A phenylalanine ringed by methionine, tyrosine and glutamate side chains marks a helical face of the target, an NTP pyrophosphohydrolase MazG-like domain-containing protein. An 88-residue minibinder lays two helices across this face. All structures and effects here come from a predictive model, and real binding could differ.

Target sequence: MEIFNKIREWAEDKEILAKGNIKTQYIKLQEECGELAEAILKEDQVEIRDAVGDIVIVLTSLSEMAGFNIEAGIMEAYFEIQNRKGKIINNNFVKKQENDETIHFPH

Starting binder: MKKKLSEEEIRKRARKLRKASRAAQDRLFDAMEAVFEKYEAVNKASGGSDSEAADKKREKLFKKFRKLLKEYMKIGANVRNKIKKLVQ

That phenylalanine is target F79. Substitutions are always in the binder, and residues belong to the binder unless identified as the target's. Each design is made from, and compared with, the best so far, called the incumbent.

Design 1 makes Y39→L/F62→W/Y72→D. Y39 in helix 1 rests on target F79 and Q82; in helix 2, F62 touches target F79 and E80, and Y72 covers target G67, F68 and N69. What follows from changing these aromatics?

Result: A large predicted loss, with no reliable binding pose. Tryptophan may crowd target F79, and aspartate is a poor cover for target F68, but the effects cannot be separated.

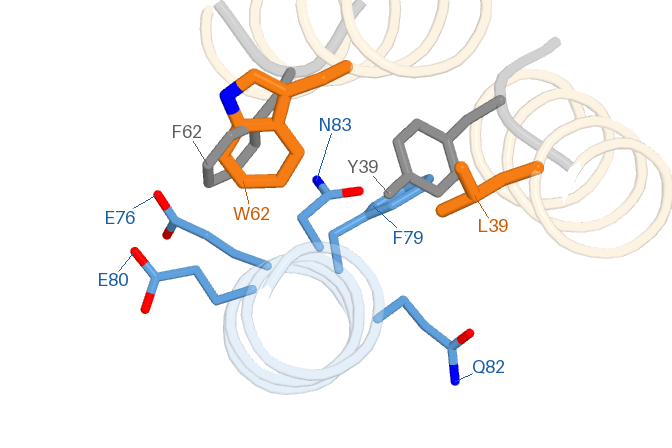
F62→W and Y39→L near target F79, E80 and Q82, with old side chains gray, new ones orange and target residues blue. In every panel, a dashed line is a polar contact in that particular model; a bond that most other predictions lack is treated as absent in the text.

Design 2 makes K74→A in helix 2, where the lysine has no lasting contact with the target. Does its side chain matter?

Result: The change is predicted to be neutral, and the starting binder stays. Alanine makes no contact either, as expected outside the interface. Elsewhere, R11 gains a salt bridge to target E15.

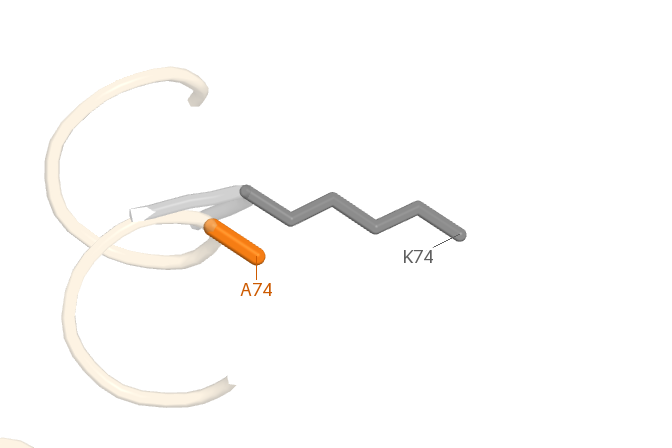
K74→A, with no target residue near enough to draw.

Design 3 makes M32→Q/R80→Y. M32 in helix 1 lies against target A72, while R80 in helix 2 grazes target E64, M65 and A66. How does the pair fare?

Result: This is expected to be a much weaker binder, and the model cannot place it confidently. A polar amide may suit the nonpolar contact with target A72 poorly, or tyrosine may be too bulky at 80.

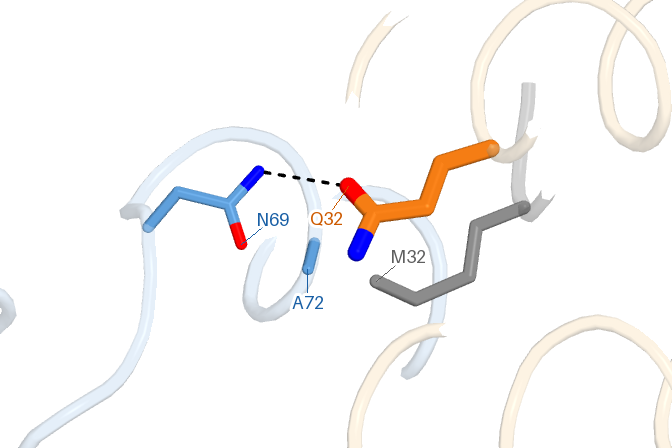
M32→Q beside target N69 and A72.

Design 4 makes F65→E/M73→L/R80→K, all in helix 2. F65 nestles among target A72, M75, E76 and F79, M73 touches target F68, and R80 is only a marginal contact. What is the effect?

Result: Predicted binding is weaker, with no dependable pose. Glutamate is a plausible culprit, since it would put charge into a largely nonpolar patch next to target E76, but it is not tested alone.

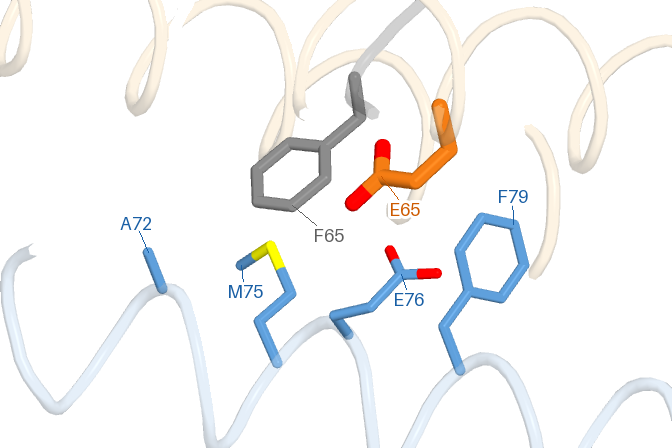
F65→E among target A72, M75, E76 and F79.

Design 5 makes M32→V/N43→D/R80→M. M32 contacts target A72, N43 in helix 1 brushes target Q82, and R80 skims target E64 to A66. Which way does this go?

Result: The combination is predicted to be strongly deleterious, and the pose becomes uncertain. Valine is shorter than methionine and less suited to a helix, while aspartate adds charge near an acidic surface. Any of the substitutions could contribute.

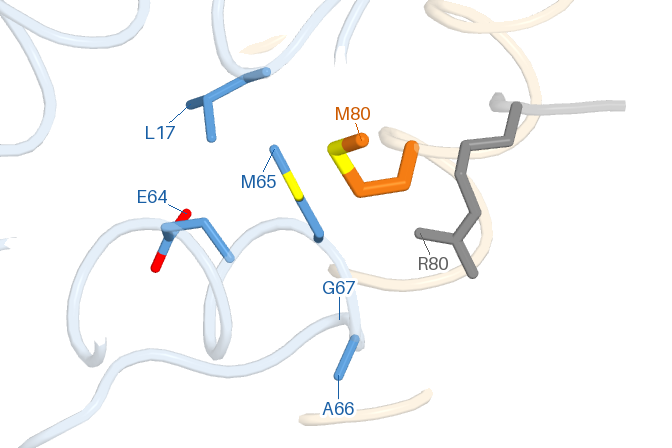
R80→M near target L17, E64, M65, A66 and G67.

Design 6 makes R22→Q/R66→Q/R80→N. R22 in helix 1 forms a salt bridge with target E12, R66 in helix 2 pairs with target E76 and E80, and R80 hardly reaches the target. What happens when amides replace these arginines?

Result: A predicted gain, and this becomes the incumbent. The pose shifts: N80 hydrogen-bonds to the backbone of target E64 and M65, Q66 hydrogen-bonds to target E76, and Q22 has no stable partner. R18 now reaches target L17, and I83 target A18. The new seating may outweigh the lost salt bridges, though no single substitution can be credited.

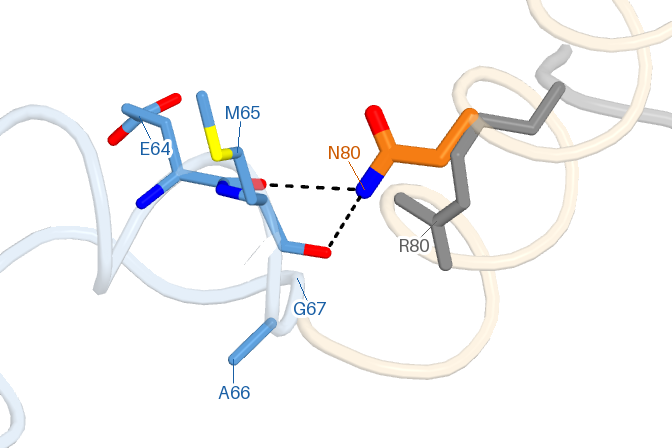
R80→N beside target E64, M65, A66 and G67.

Design 7 makes F36→W/F65→Y. F36 in helix 1 sits against target M75, Y78 and F79, next to the patch under F65. How do larger rings compare?

Result: Predicted binding is weaker. W36 keeps the same partners, and Y65 hydrogen-bonds to the backbone of target A72, but E40 loses target Y78 and R18 loses target L17. The extra bulk may disturb the fit around it.

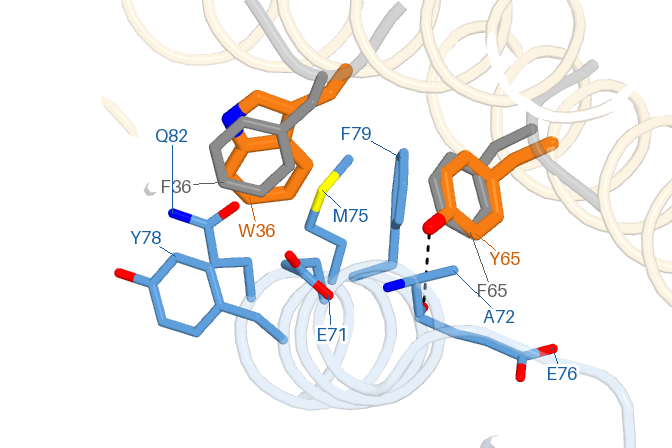
F36→W and F65→Y against target A72, M75, E76, Y78 and F79.

Design 8 makes G76→H in helix 2, where the glycine just approaches target G67. What does adding a side chain do?

Result: The substitution is predicted to be deleterious. H76 hydrogen-bonds to target E64 and presses on target G67, but N80 loses its bond to the backbone of target M65, and R18 leaves target L17. Glycine probably permits a close approach worth more than the added contacts.

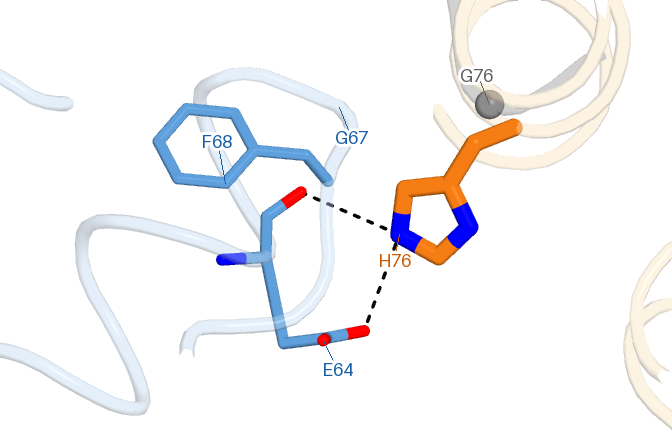
G76→H near target E64, G67 and F68.

Design 9 makes D50→S in the loop between the helices, where aspartate lightly touches target G86. Does this charge count?

Result: Predicted binding is essentially unchanged, and the incumbent stands. Serine has no persistent target contact, so this position seems peripheral.

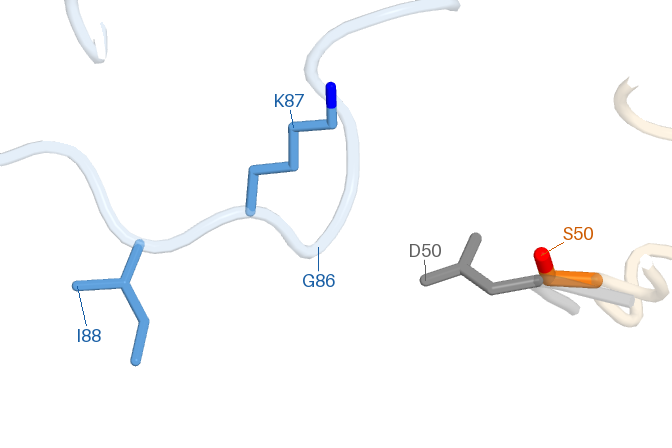
D50→S near target G86, K87 and I88.

Design 10 makes A14→S/M73→Q. A14 in helix 1 scarcely meets target E12, and M73 lies on target F68. How do polar replacements fare?

Result: This is expected to be a stronger binder and takes over as incumbent. S14 hydrogen-bonds to target E12. Q73 keeps contact with target F68, adds target G67 and hydrogen-bonds to the backbone of target A66. Each polar group finds a partner, so either or both may help.

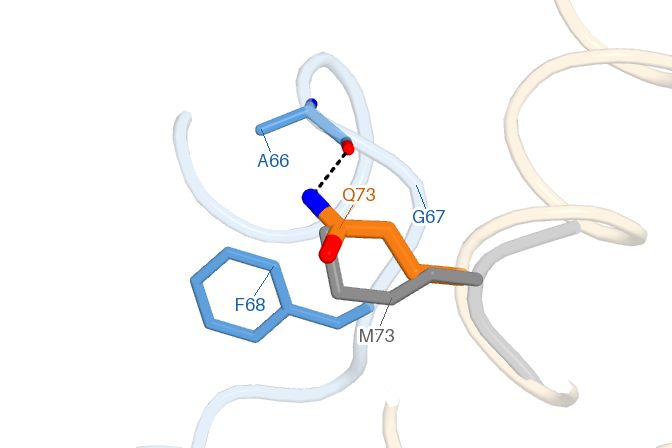
M73→Q beside target A66, G67 and F68.

Design 11 makes R11→I/N80→K. R11 in helix 1 forms a salt bridge with target E15, and N80 bonds to the backbone of target E64 and M65. What comes of this exchange?

Result: The predicted loss is large, and no trustworthy pose remains. Isoleucine cannot pair with a carboxylate, and lysine may be too long to reproduce the asparagine's bonds. Polar anchors are probably lost at both positions.

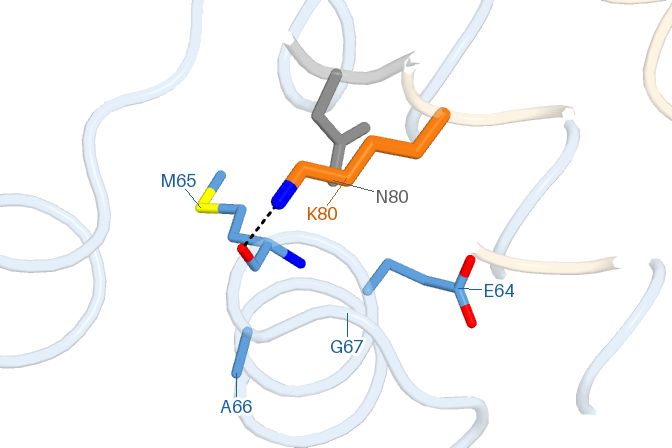
N80→K near target E64, M65, A66 and G67.

Design 12 makes R11→K/F36→L/V87→Y. R11 pairs with target E15, F36 covers target M75, Y78 and F79, and V87, at the end of helix 2, grazes target A18 and K19. What is the net effect?

Result: A predicted loss. K11 trades the salt bridge for a hydrogen bond to the backbone of target D13, and L36 no longer reaches target M75. Y87 hydrogen-bonds to target E15 and lies across target A18 and K19, but this apparently fails to offset the other changes.

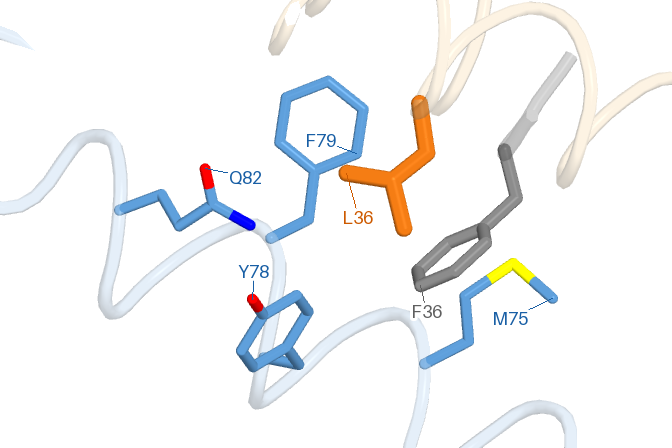
F36→L near target M75, Y78, F79 and Q82.

Design 13 makes K38→Q/V87→Y. K38 in helix 1 has no regular target partner, and V87 has only its glancing contact with target A18 and K19. How does tyrosine do in this company?

Result: The pair is predicted to be beneficial and is carried forward. Y87 again bonds to target E15 and spreads over target A18 and K19, while Q38 makes no steady contact. The tyrosine's reach is the likelier explanation, which suggests that design 12 suffered at position 11 or 36.

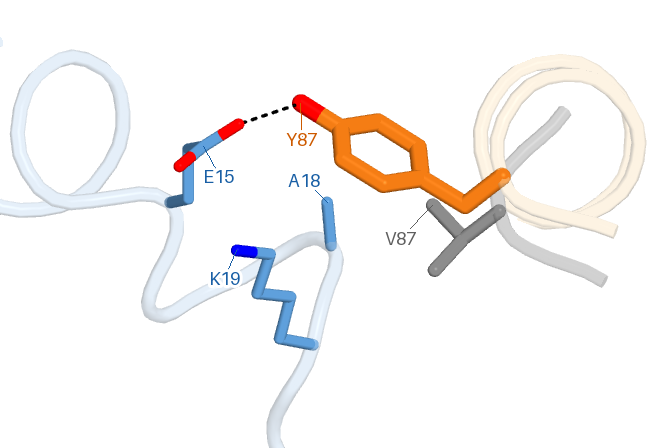
V87→Y against target E15, A18 and K19.

Design 14 makes Y39→W/E40→Q/G76→P. Y39 touches target F79 and Q82, neighboring E40 touches target Y78, and G76 sits near target G67. What should be expected?

Result: Predicted binding is far weaker, without a credible pose. Proline lacks a backbone amide hydrogen and could kink helix 2, although crowding by tryptophan is also possible.

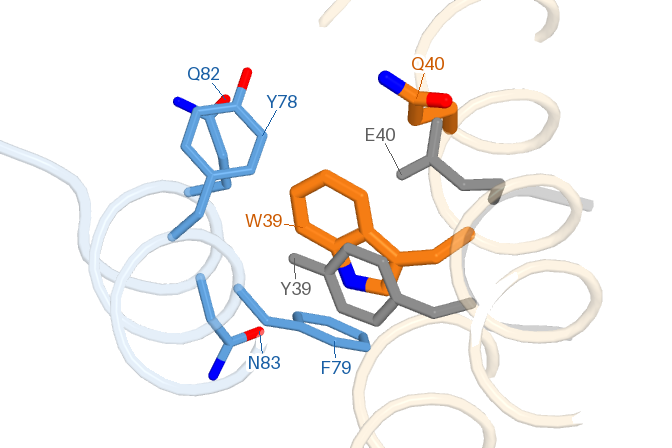
Y39→W and E40→Q near target Y78, F79, Q82 and N83.

Design 15 makes N43→A/F65→M. N43 makes slight contact with target Q82, whereas F65 sits among target A72, M75, E76 and F79. How do these nonpolar replacements compare?

Result: A large predicted loss, with the binder no longer reliably placed. Since N43 is marginal, suspicion falls on position 65, where flexible methionine may not replace a flat, rigid ring.

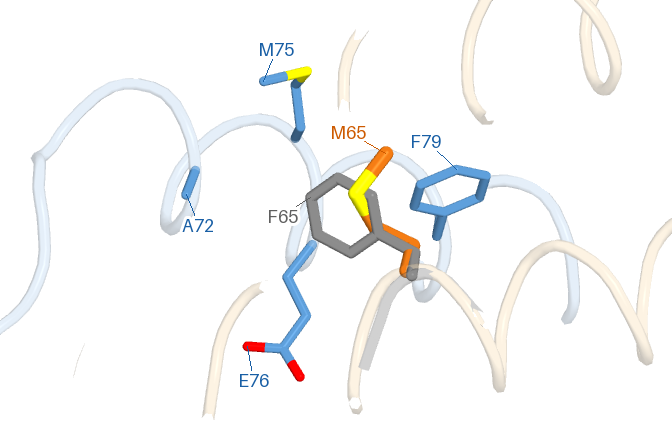
F65→M, laid onto the earlier design's pose, near target A72, M75, E76 and F79.

Design 16 makes R11→K/Y39→L. R11 holds its salt bridge to target E15, and Y39 rests on target F79 and Q82. What do these previously seen substitutions do together?

Result: They are predicted to be neutral and are not kept. K11 again bonds to the backbone of target D13, and L39 touches target Y78, F79 and Q82. Both seem tolerable, pointing toward F36→L in design 12, and F62→W or Y72→D in design 1, though the backgrounds differ.

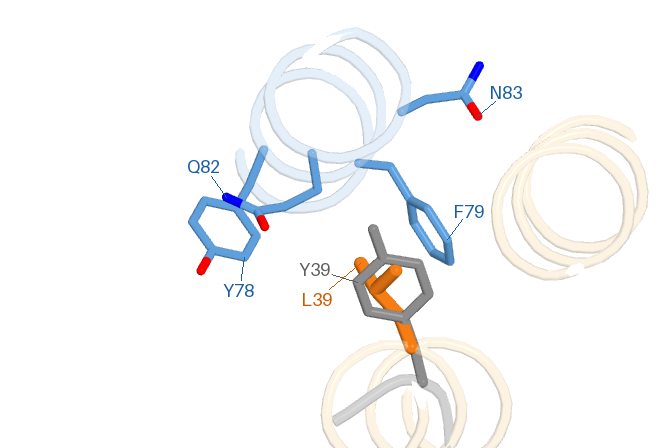
Y39→L beside target Y78, F79, Q82 and N83.

Design 17 makes Y72→H, where tyrosine lies on target F68 and N69. What does a smaller ring do here?

Result: Predicted binding is stronger, making this the incumbent. H72 keeps both contacts and adds a hydrogen bond to target N69. R15 and R18 gain contacts with target E12, while F65 and L69 let go of target A72. Histidine probably suits this mixed aromatic and polar spot by offering both a flat face and nitrogens.

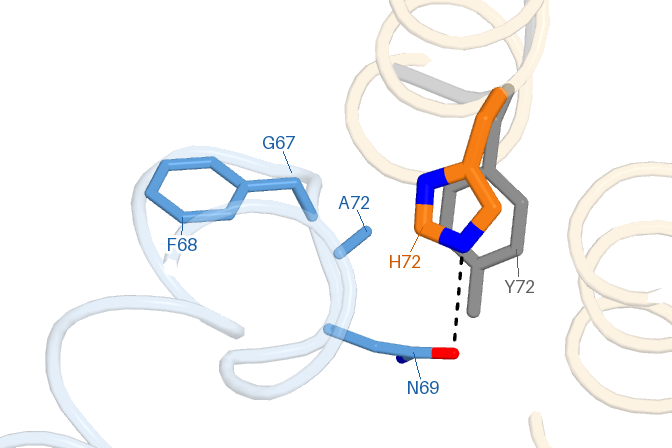
Y72→H near target G67, F68, N69 and A72.

Design 18 makes Q25→E in helix 1, where glutamine hydrogen-bonds to the backbone of target G67. How does an acid of the same shape behave?

Result: It is expected to be a weaker binder. E25 has no lasting contact, and R18 loses its packing against target E12 and L17. A carboxylate cannot donate a hydrogen bond to a backbone carbonyl, and nearby target E64 may repel it.

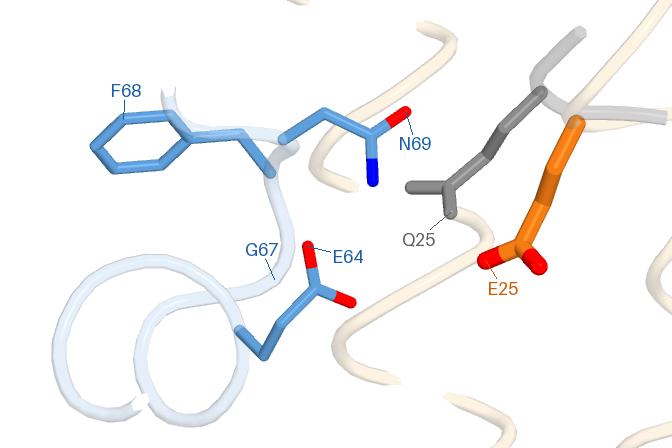
Q25→E near target E64, G67, F68 and N69.

Design 19 makes Q22→M/F65→G/Q73→E. Q22 now hydrogen-bonds to target R8 and N69, F65 contacts target M75, E76 and F79, and Q73 bonds to the backbone of target A66. Where does this leave the interface?

Result: The set is predicted to be deleterious. M22 lies against target N5, R8 and E9, but G65 only brushes target F79, E73 loses the backbone bond, and Q66 parts from target E76. The missing ring and hydrogen bonds probably outweigh the new packing.

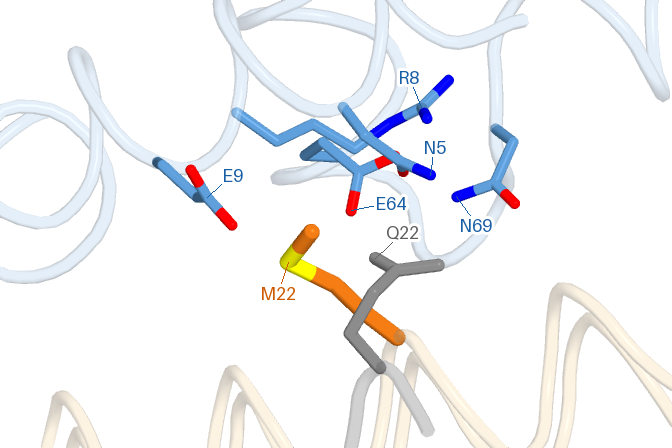
Q22→M near target N5, R8, E9, E64 and N69.

The best overall is design 17, expected to be a much stronger binder than the start, with a confidently modelled interface. It carries A14→S/R22→Q/K38→Q/R66→Q/Y72→H/M73→Q/R80→N/V87→Y.

Final binder: MKKKLSEEEIRKRSRKLRKASQAAQDRLFDAMEAVFEQYEAVNKASGGSDSEAADKKREKLFKKFQKLLKEHQKIGANVNNKIKKLYQ

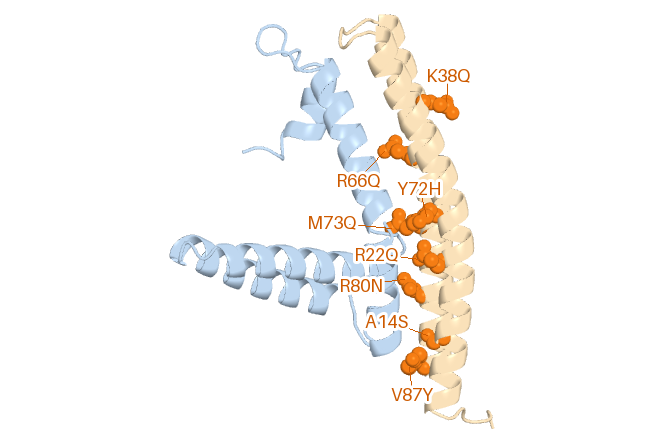
The final complex, with the target pale blue, the binder pale orange and side chains that differ from the start as orange spheres.

The predictions favor a nonpolar core over target A72, M75, Y78 and F79, supplied by F29, M32, F36, F62 and F65, with tyrosine or leucine at 39. Phenylalanine looks best at 36 and 65: every design replacing either is predicted weaker, though always alongside other substitutions.

Along target E64 to N69, they favor neutral hydrogen-bond donors: glutamine at 25 and 73, asparagine at 80 and histidine at 72, with glycine leaving room at 76. Glutamines at 22 and 66 serve target R8 and E76, so charged partners need not be met with salt bridges. Around target E12 to K19, the favored set is S14, Y87 and basic side chains at 11, 15 and 18.

They disfavor acids facing the core or the backbone around target G67, added bulk or proline at 76, and long or bulky replacements for N80. Positions 50 and 74 appear to matter little.